The target is a Cupin 2 conserved barrel domain-containing protein from the Microgenomates group.

Target sequence: MMSKIYYRRLLLAIIIRGNKTPSKTTFYSPSTAPFQIGTIVKKSGETIRPHMHNEPVKTVRATQEVLVVERGKLIVDLYAPNGKRVHKVTLSGGDKIFLAAGGHGFKMLEDTVIFEVKQGPYPGYEKAKRYLDHHDSR

Starting antibody Fv, numbered sequentially along each chain: VH: QVKLQQSGAEFVKAGASVKLSCKTSGYTFSDYLMHWVKQSPGQGLEWIGEINPDGDYINYNQKFKGKATLTVDKSSSTAYMHLNSLTSEDSAVYYCTSIAHNAQSWGQGTTVTVSS VL: DIELTQSPLSLPVSLGDQASISCTSSQSLLNYDGNTYLHWYLQKPGQSPKLLIYTVSNRASGVPDRFSGSGSGTDFTLKISRVEAADLGIYFCSQDGFDPITFGGGTKLEIK

Structure prediction before any mutation:
């Protein structure tokens, strides 16, 4: 259903399996995380009052992202900040992963479609990432 | 709810080896690293190393390289530590622990007593 | 290796007293991610260590609010506002933000 993957006390990822829906509105990420992720569960006729969020100045030190697998199947490798692969998971259609910290890599096991939400702004292809595959190539 | 059950006390002669076990229940074994910690009589705690659930990431304290070997059996949710070439300096209580879990579990400890 | 030095080594108290335990690291514990991974454990006689405070100041589940942690950089403090008999034992600080993971030498909290 939901799994949290840690390197020591560092949260690397949260996995939300698509084959189960929580019975009530559930928020998954820590309240201090730059990305707040959750599943909203409402019945027909319920409302969420019109609102705007307060806009304080925020400092963000990490690039976090959420992937939703729309269809297909992939392996996600998860890396500690020391560059070592410390875990891997298989995702399939309906599954979601929040990548909170550390590094990651993907291998598609089938033709796969993923919807991605990533913290911006985008710094350009050459500056967006650094590669880890000198010890644990895929 | 998290439970780490360690193997029983070991009484062994110098030069021998032992294999200690740590069985987990009450949380997903695959979510966390397993750590091992030594507590010598009258001394503090020393971190030995950490291992992931698949056994393909292992990180040792340099002091314990060559002394300790960490392994896991994911199907039984059990971590193991092998200590070789025992001396009286290896007599201690050894703990397994899942340091990252906020309800944090430590095993009950396994006493290793090395006689000459 | 990061050395953690605790003070005092032994702290005799009367029940109801405030207690204060210091942990000083040989270098800053501020990590690349802006967090400080300094933790406090209590080991009661005959038991394994149990987490009290994680990441400087956060109480672990079930830990009473008479325990508090503070500090930054190299200097950290655990305070107990009103010592109870259940608080007696050995307190350890620990850091797991840098390799290798290290522990302080311990502070024994005991009755006068």
């Amino acid at each position: 259903m939901m799994s949290k993957i840690y390197y020591r006390r560092l949260l690397l990822a949260i996995i939300i399996r698509g084959n189960k829906t929580p019975s009530k509105t559930t928020f998954y990420s820590p309240s201090t995380a730059p990305f707040q992720i959750g599943t909203i569960v409402k019945k027909s006729g319920e409302t969420i009052r019109p609102h705007m969020h307060n806009e304080p100045v925020k400092t963000v030190r990490a690039t976090q992202e959420v992937l939703v697998v729309e269809r297909g199947k992939l392996i996600v490798d998860l890396y500690a900040p020391n560059g070592k692969r410390v875990h891997k998971v298989t995702l399939s259609g309906g599954d979601k992963i929040f990548l909170a910290a550390g590094g990651h890599g993907f291998k598609m096991l089938e033709d796969t479609v993923i919807f991605e939400v990533k913290q911006g702004p985008y710094p350009g292809y050459e500056k967006a990432k650094r590669y880890l595959d000198h010890h644990d190539s895929r | 709810q998290v439970k780490l059950q360690q193997s029983g006390a070991e009484f062994v002669k110098a030069g021998a080896s032992v294999k200690l076990s740590c069985k987990t229940s009450g949380y997903t074994f695959s979510d966390y690293l397993m750590h091992w910690v030594k507590q010598s009589p009258g001394q503090g705690l020393e971190w030995i190393g950490e291992i992931n659930p698949d056994g393909d990431y292992i990180n040792y304290n340099q002091k314990f390289k060559g002394k300790a070997t960490l392994t896991v059996d994911k199907s039984s949710s059990t971590a193991y530590m092998h200590l070789n070439s025992l001396t009286s300096e290896d007599s201690a209580v050894y703990y397994c622990t899942s340091i990252a879990h906020n309800a944090q579990s430590w095993g009950q400890g396994t006493t290793v007593t090395v006689s000459s | 290796d990061i050395e953690l030095t605790q003070s005092p080594l032994s702290l005799p108290v009367s029940l109801g007293d405030q207690a204060s335990i210091s942990c000083t690291s040989s270098q800053s514990l501020l990590n690349y991610d802006g967090n400080t991974y300094l933790h406090w454990y209590l080991q009661k006689p005959g038991q394994s260590p149990k987490l009290l405070i994680y990441t400087v100041s956060n109480r672990a589940s079930g830990v009473p609010d008479r325990f508090s942690g503070s500090g930054s950089g190299t200097d950290f403090t655990l305070k107990i506002s009103r010592v109870e008999a259940a608080d007696l034992g050995i307190y350890f600080c620990s850091q797991d933000g840098f390799d290798p993971i290290t522990f302080g030498g311990g502070t024994k909290l005991e009755i006068k």

All structures and effects described here are computed predictions, and none comes from a binding experiment.

## Round 1: CDR-H1

Let's talk about heavy-chain Leu33→Ile. It is predicted to help binding. Both side chains rest against target Tyr7, but with isoleucine, heavy-chain Glu50 also meets Tyr7 and heavy-chain Tyr57 hydrogen-bonds to it. Branching closer to the backbone may let the neighbors settle around the ring. This variant becomes the baseline.

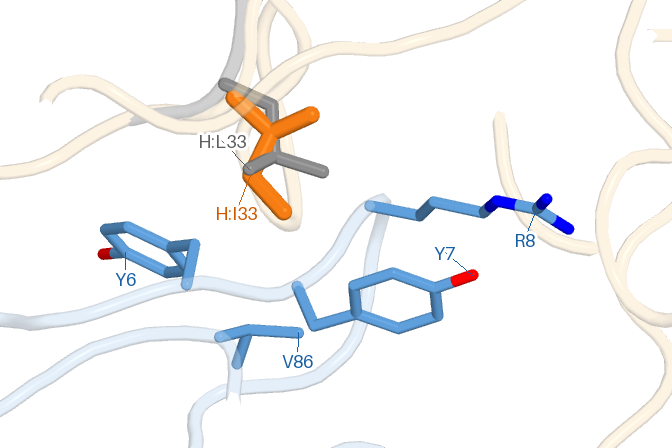
Heavy-chain Leu33→Ile near target Tyr7 and Arg8, with the old side chain gray, the new one orange and target residues blue. In every panel, a dashed line is a polar contact in that particular model; the text counts only contacts that most of the models share.

## Round 2: CDR-H1 and CDR-L3

Relative to the baseline, heavy-chain Tyr32→Thr / light-chain Asp99→Pro makes the predicted interaction far weaker. The variant cannot be placed reliably on the target. Heavy-chain Tyr32 normally lies against target Tyr6, and light-chain Asp99 forms a salt bridge with target Arg8. Losing either the ring or the charge could be responsible.

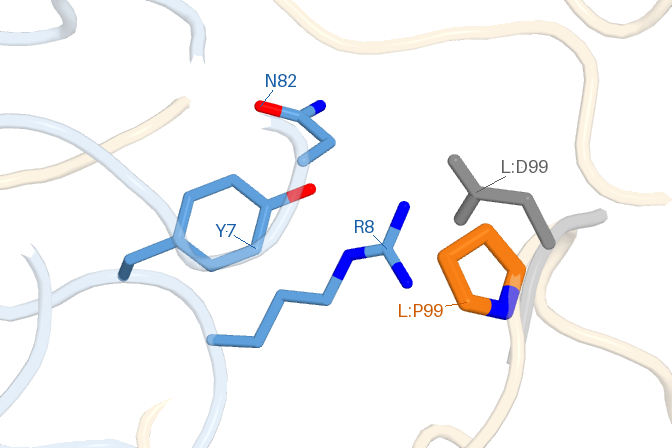
Light-chain Asp99→Pro, overlaid on the baseline pose, near target Tyr7, Arg8 and Asn82.

## Round 3: CDR-H1 and CDR-L3

Next comes heavy-chain Asp31→Thr / light-chain Asp96→Leu. This binder is expected to bind far more weakly than the baseline, and its position is uncertain. In the baseline, heavy-chain Asp31 touches target Lys4 and makes a backbone-to-backbone hydrogen bond with Tyr6. Light-chain Asp96 hydrogen-bonds to target Arg8 through the backbone and pairs with the charge of Arg9, which leucine cannot do.

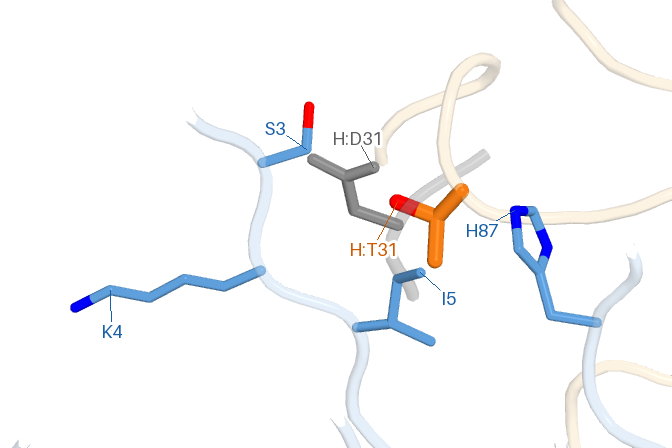
Heavy-chain Asp31→Thr near target Ser3, Lys4 and Ile5.

## Round 4: CDR-H3

Checked in silico, heavy-chain His101→Pro / Ala103→Glu looks like an upgrade. Proline keeps histidine's contact with target Tyr6 and also reaches Arg9, while position 103 retains its backbone hydrogen bond to Arg9. Light-chain Leu51 loses touch with that arginine. Proline may steady the loop, though the two effects cannot be separated here. Both substitutions join the baseline.

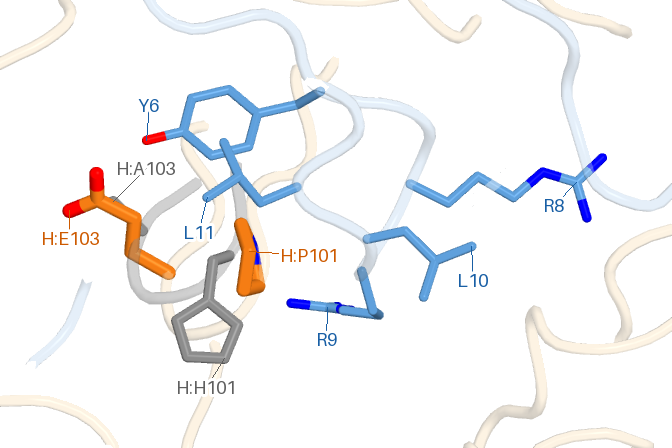
Heavy-chain His101→Pro / Ala103→Glu near target Tyr6, Arg8 and Arg9.

## Round 5: CDR-H1 and CDR-H2

The heavy-chain Asp31→Tyr / Tyr57→Trp variant is predicted to bind worse. Tyr31 keeps the backbone bond to target Tyr6 and trades Lys4 for contact with Ser3 and a hydrogen bond to the Met2 backbone. Trp57 still covers target Tyr7, Lys84 and Val86, but the hydrogen bond to Asn82 disappears. Ring bulk alone may not replace tyrosine's hydroxyl.

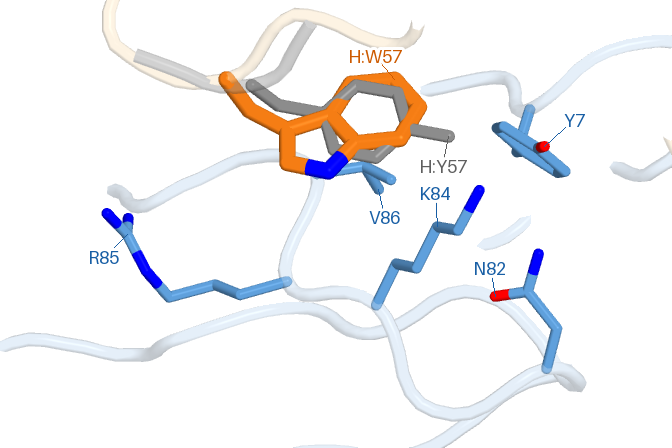
Heavy-chain Tyr57→Trp near target Tyr7, Asn82, Lys84 and Val86.

## Round 6: CDR-H2

Consider heavy-chain Glu50→Tyr / Tyr57→Asn. It hurts predicted binding severely, leaving no dependable model of the complex. Heavy-chain Glu50 normally hydrogen-bonds to target Tyr7 and forms a salt bridge with Arg8. The pair removes both that charge and the ring at position 57, probably stripping support from around target Tyr7.

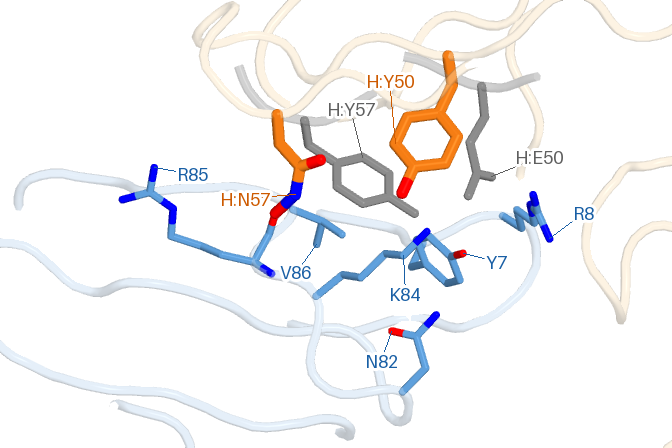
Heavy-chain Glu50→Tyr / Tyr57→Asn near target Tyr7, Arg8 and Lys84.

## Round 7: CDR-H3

Against the baseline, heavy-chain Ala100→Gln / Pro101→Tyr weakens the modelled interaction. Position 100 keeps its backbone bond to target Arg9. Tyr101 touches target Tyr6 but not Arg9, which light-chain Leu51 now meets again. Heavy-chain Asp31 and Tyr32 lose their hold on target Lys4 and Tyr6, suggesting that the larger side chains displace CDR-H1.

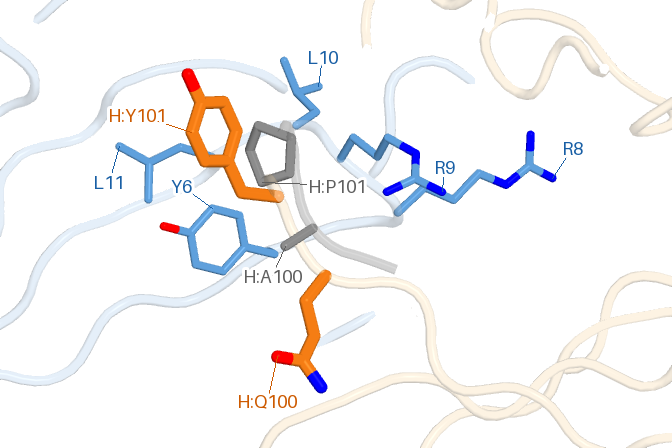
Heavy-chain Ala100→Gln / Pro101→Tyr near target Tyr6 and Arg9.

## Round 8: CDR-H2 and CDR-L3

Now take heavy-chain Tyr57→Leu / light-chain Phe98→Thr. This binder's computed binding is far weaker than the baseline's. Leu57 leans on target Arg85, abandoning Tyr7, Asn82, Lys84 and Val86. Heavy-chain Asn59 picks up Lys84, but heavy-chain Ile33 loses Tyr7. Light-chain Phe98 only grazes target Arg8 and threonine makes no lasting contact, so position 57 is the likelier cause.

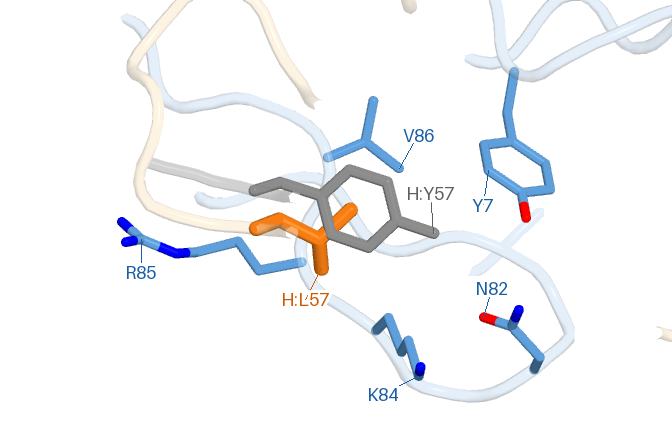
Heavy-chain Tyr57→Leu near target Tyr7, Lys84, Arg85 and Val86.

## Round 9: CDR-H1 and CDR-L3

In silico, heavy-chain Asp31→Gly / light-chain Asp96→Tyr looks like a major downgrade. The backbone bonds to target Tyr6 and Arg8 survive, but the Lys4 contact and the Arg9 salt bridge go. Heavy-chain Pro101 and light-chain Tyr37 also release target Arg9, and heavy-chain Ile33 releases Tyr7. The acid at light-chain 96 may hold the arginine in place for its neighbors.

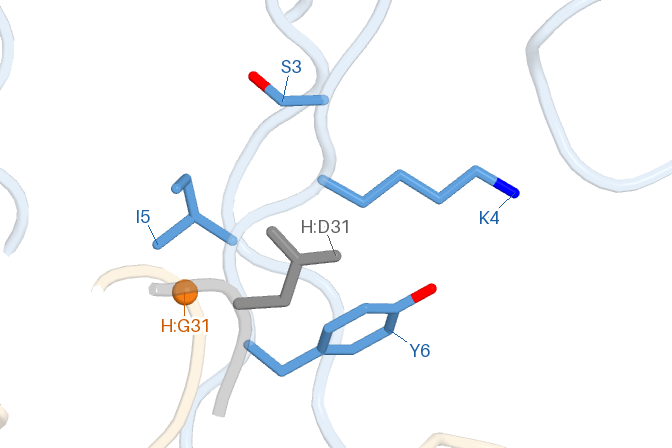
Heavy-chain Asp31→Gly near target Lys4, Ile5 and Tyr6.

## Round 10: CDR-L3

The light-chain Asp96→Tyr / Ile101→Thr variant is expected to bind far worse. No trustworthy binding arrangement emerges. Target Arg9 is again denied its acidic partner, and the isoleucine that lies against target Arg8 becomes smaller and more polar. Every replacement of light-chain Asp96 so far accompanies a large drop, though never as a lone substitution.

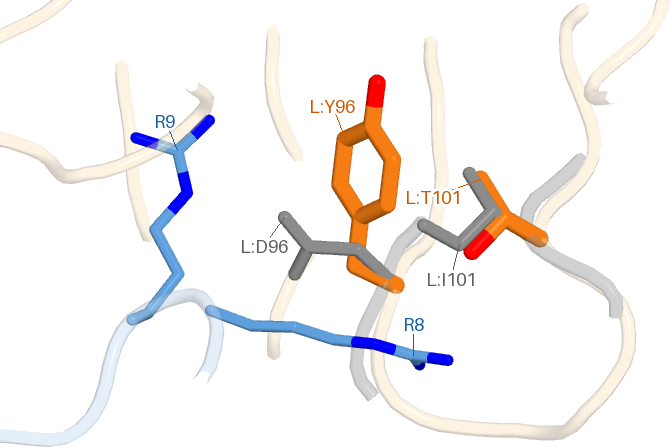
Light-chain Asp96→Tyr / Ile101→Thr, overlaid on the baseline pose, near target Arg8 and Arg9.

## Round 11: CDR-H1 and CDR-L1

Let's turn to heavy-chain Asp31→Ala / light-chain Asp33→Asn. It helps predicted binding. Heavy-chain Ala31 gives up target Lys4 but keeps the backbone bond to Tyr6, and light-chain 33 brushes target Leu10 before and after. These contacts do not explain the gain, but they show that neither acid is needed. Both substitutions enter the baseline.

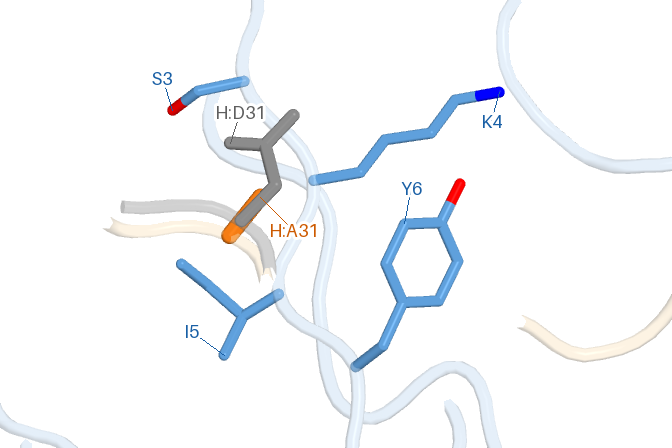
Heavy-chain Asp31→Ala near target Lys4, Ile5 and Tyr6.

## Round 12: CDR-H1 and CDR-H2

Compared with the baseline, heavy-chain Ala31→Pro / Tyr57→Asn makes the computed interaction weaker. Proline, which has no backbone NH and restricts loop shape, loses the bond to target Tyr6 and only skims Lys4 and Ile5. Asn57 retains just target Lys84, losing Tyr7, Asn82 and Val86. Heavy-chain Asp54 gains a salt bridge with target Arg85 and a hydrogen bond to His87, apparently too little to compensate.

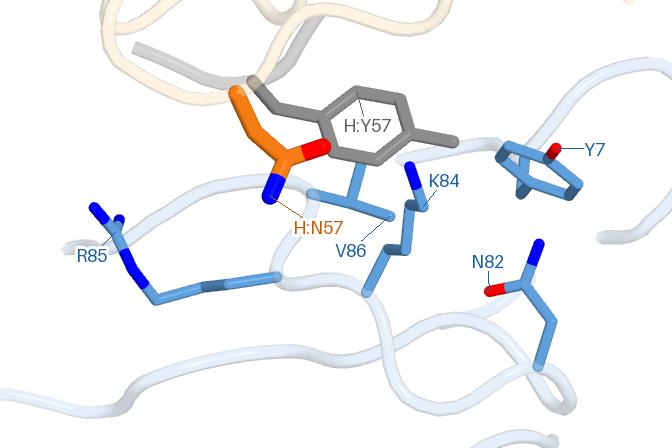
Heavy-chain Tyr57→Asn near target Tyr7, Asn82, Lys84 and Val86.

## Round 13: CDR-H1 and CDR-L1

Next is heavy-chain Ser30→Thr / light-chain Tyr37→Arg. This binder is predicted to bind far more weakly than the baseline. Position 30 loses only faint contacts with target Ile5 and His87. Light-chain Tyr37 lies against target Arg9, whereas arginine merely grazes Leu10, plausibly repelled by the like charge. Light-chain Leu51 meets Arg9, while heavy-chain Tyr57 loses its bond to target Asn82.

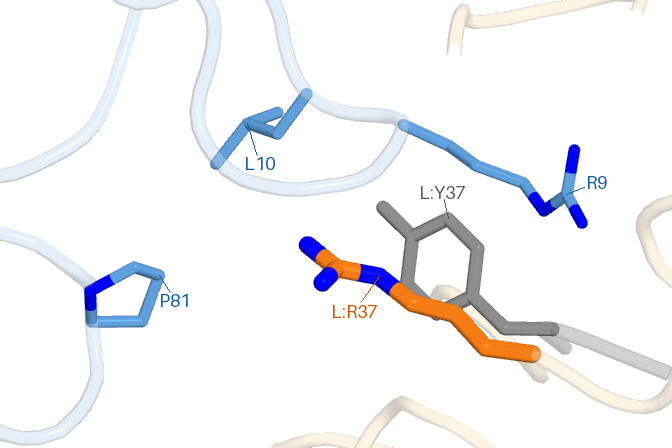
Light-chain Tyr37→Arg near target Arg9, Leu10 and Pro81.

## Round 14: CDR-H3 and CDR-L3

By computation, heavy-chain Ile99→Val / light-chain Phe98→Ile looks like a downgrade. Valine still touches target Arg8 and Arg9, while light-chain 98 loses its slight contact with Arg8. Target Arg9 gains light-chain Leu51 but loses light-chain Tyr37 and the backbone bond with heavy-chain Glu103. The shorter valine may let that arginine shift.

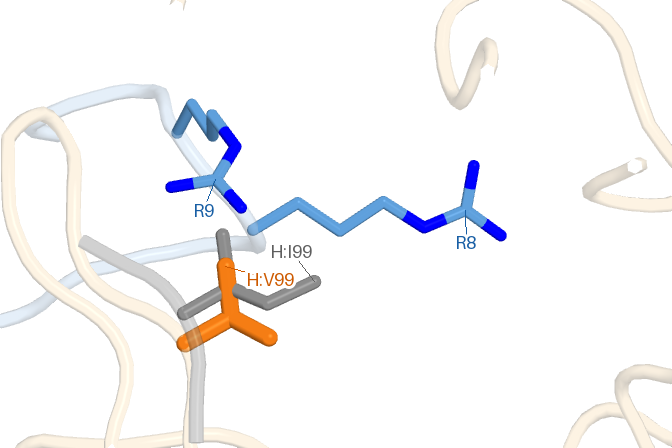
Heavy-chain Ile99→Val near target Arg8 and Arg9.

## Round 15: CDR-H3

The heavy-chain Glu103→Gln variant is predicted to bind about as well. Both residues hydrogen-bond to target Arg9 through the backbone, as alanine does, so the charge seems to matter little. The baseline keeps glutamate.

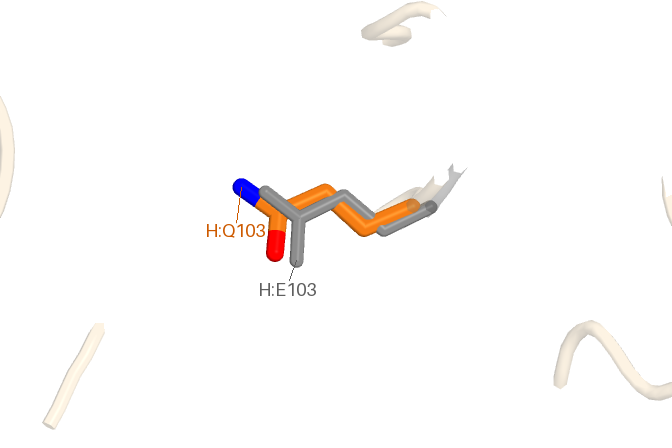
Close-up of heavy-chain Glu103→Gln, with no target residue near enough to be drawn.

## Round 16: CDR-L3

Consider light-chain Ile101→Leu. It leaves predicted binding essentially unchanged. Leucine rests against target Arg8 as isoleucine does, and light-chain Asp96 adds some packing with Arg9. Either hydrophobic shape seems to suit the arginine's carbon stem. The baseline keeps isoleucine.

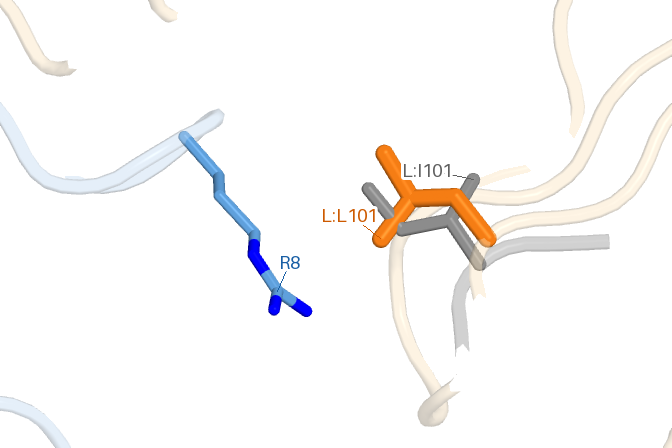
Light-chain Ile101→Leu beside target Arg8.

## What the predictions favor

The best design is the baseline from round 11, carrying heavy-chain Asp31→Ala / Leu33→Ile / His101→Pro / Ala103→Glu and light-chain Asp33→Asn. Its interface is confidently modelled, and its predicted binding is far better than the starting antibody's.

Final sequence: VH: QVKLQQSGAEFVKAGASVKLSCKTSGYTFSAYIMHWVKQSPGQGLEWIGEINPDGDYINYNQKFKGKATLTVDKSSSTAYMHLNSLTSEDSAVYYCTSIAPNEQSWGQGTTVTVSS VL: DIELTQSPLSLPVSLGDQASISCTSSQSLLNYNGNTYLHWYLQKPGQSPKLLIYTVSNRASGVPDRFSGSGSGTDFTLKISRVEAADLGIYFCSQDGFDPITFGGGTKLEIK

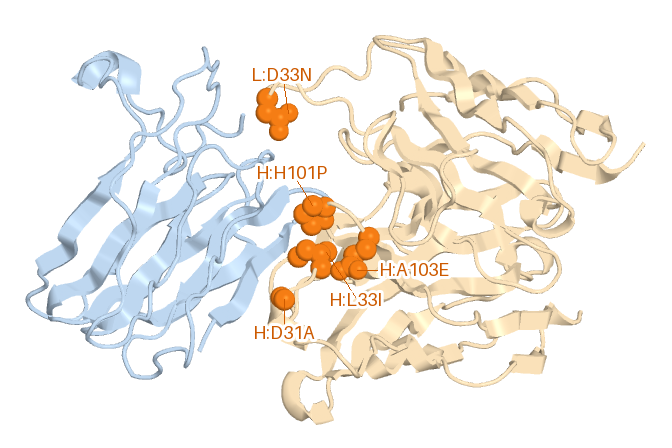
The final complex, with the target pale blue, the binder pale orange and side chains that differ from the start as orange spheres.

The interface centers on target Tyr6 through Arg9. For the arginines, the predictions favor acids backed by close packing. Target Arg8 pairs with heavy-chain Glu50 and light-chain Asp99, beside heavy-chain His35 and an isoleucine or leucine at light-chain 101. Target Arg9 pairs with light-chain Asp96, rests against light-chain Tyr37 and heavy-chain Ile99 and Pro101, and hydrogen-bonds with light-chain His39 and Tyr41 and heavy-chain Gln104.

Target Tyr6 suits tyrosine at heavy-chain 32 and a backbone bond from position 31, where alanine serves. Target Tyr7 favors isoleucine at heavy-chain 33 and tyrosine at 57, whose ring and hydroxyl also reach target Asn82, Lys84 and Val86. Nearby, heavy-chain Asn52 bonds to the target Val86 backbone, and heavy-chain Asp56 pairs with target Arg85.

Most evidence comes from paired substitutions, so individual blame is tentative. Still, the predictions argue against removing the acids that pair with target Arg8 and Arg9, placing positive charge beside Arg9, replacing heavy-chain Tyr57, enlarging heavy-chain 100 and 101, or putting proline at heavy-chain 31.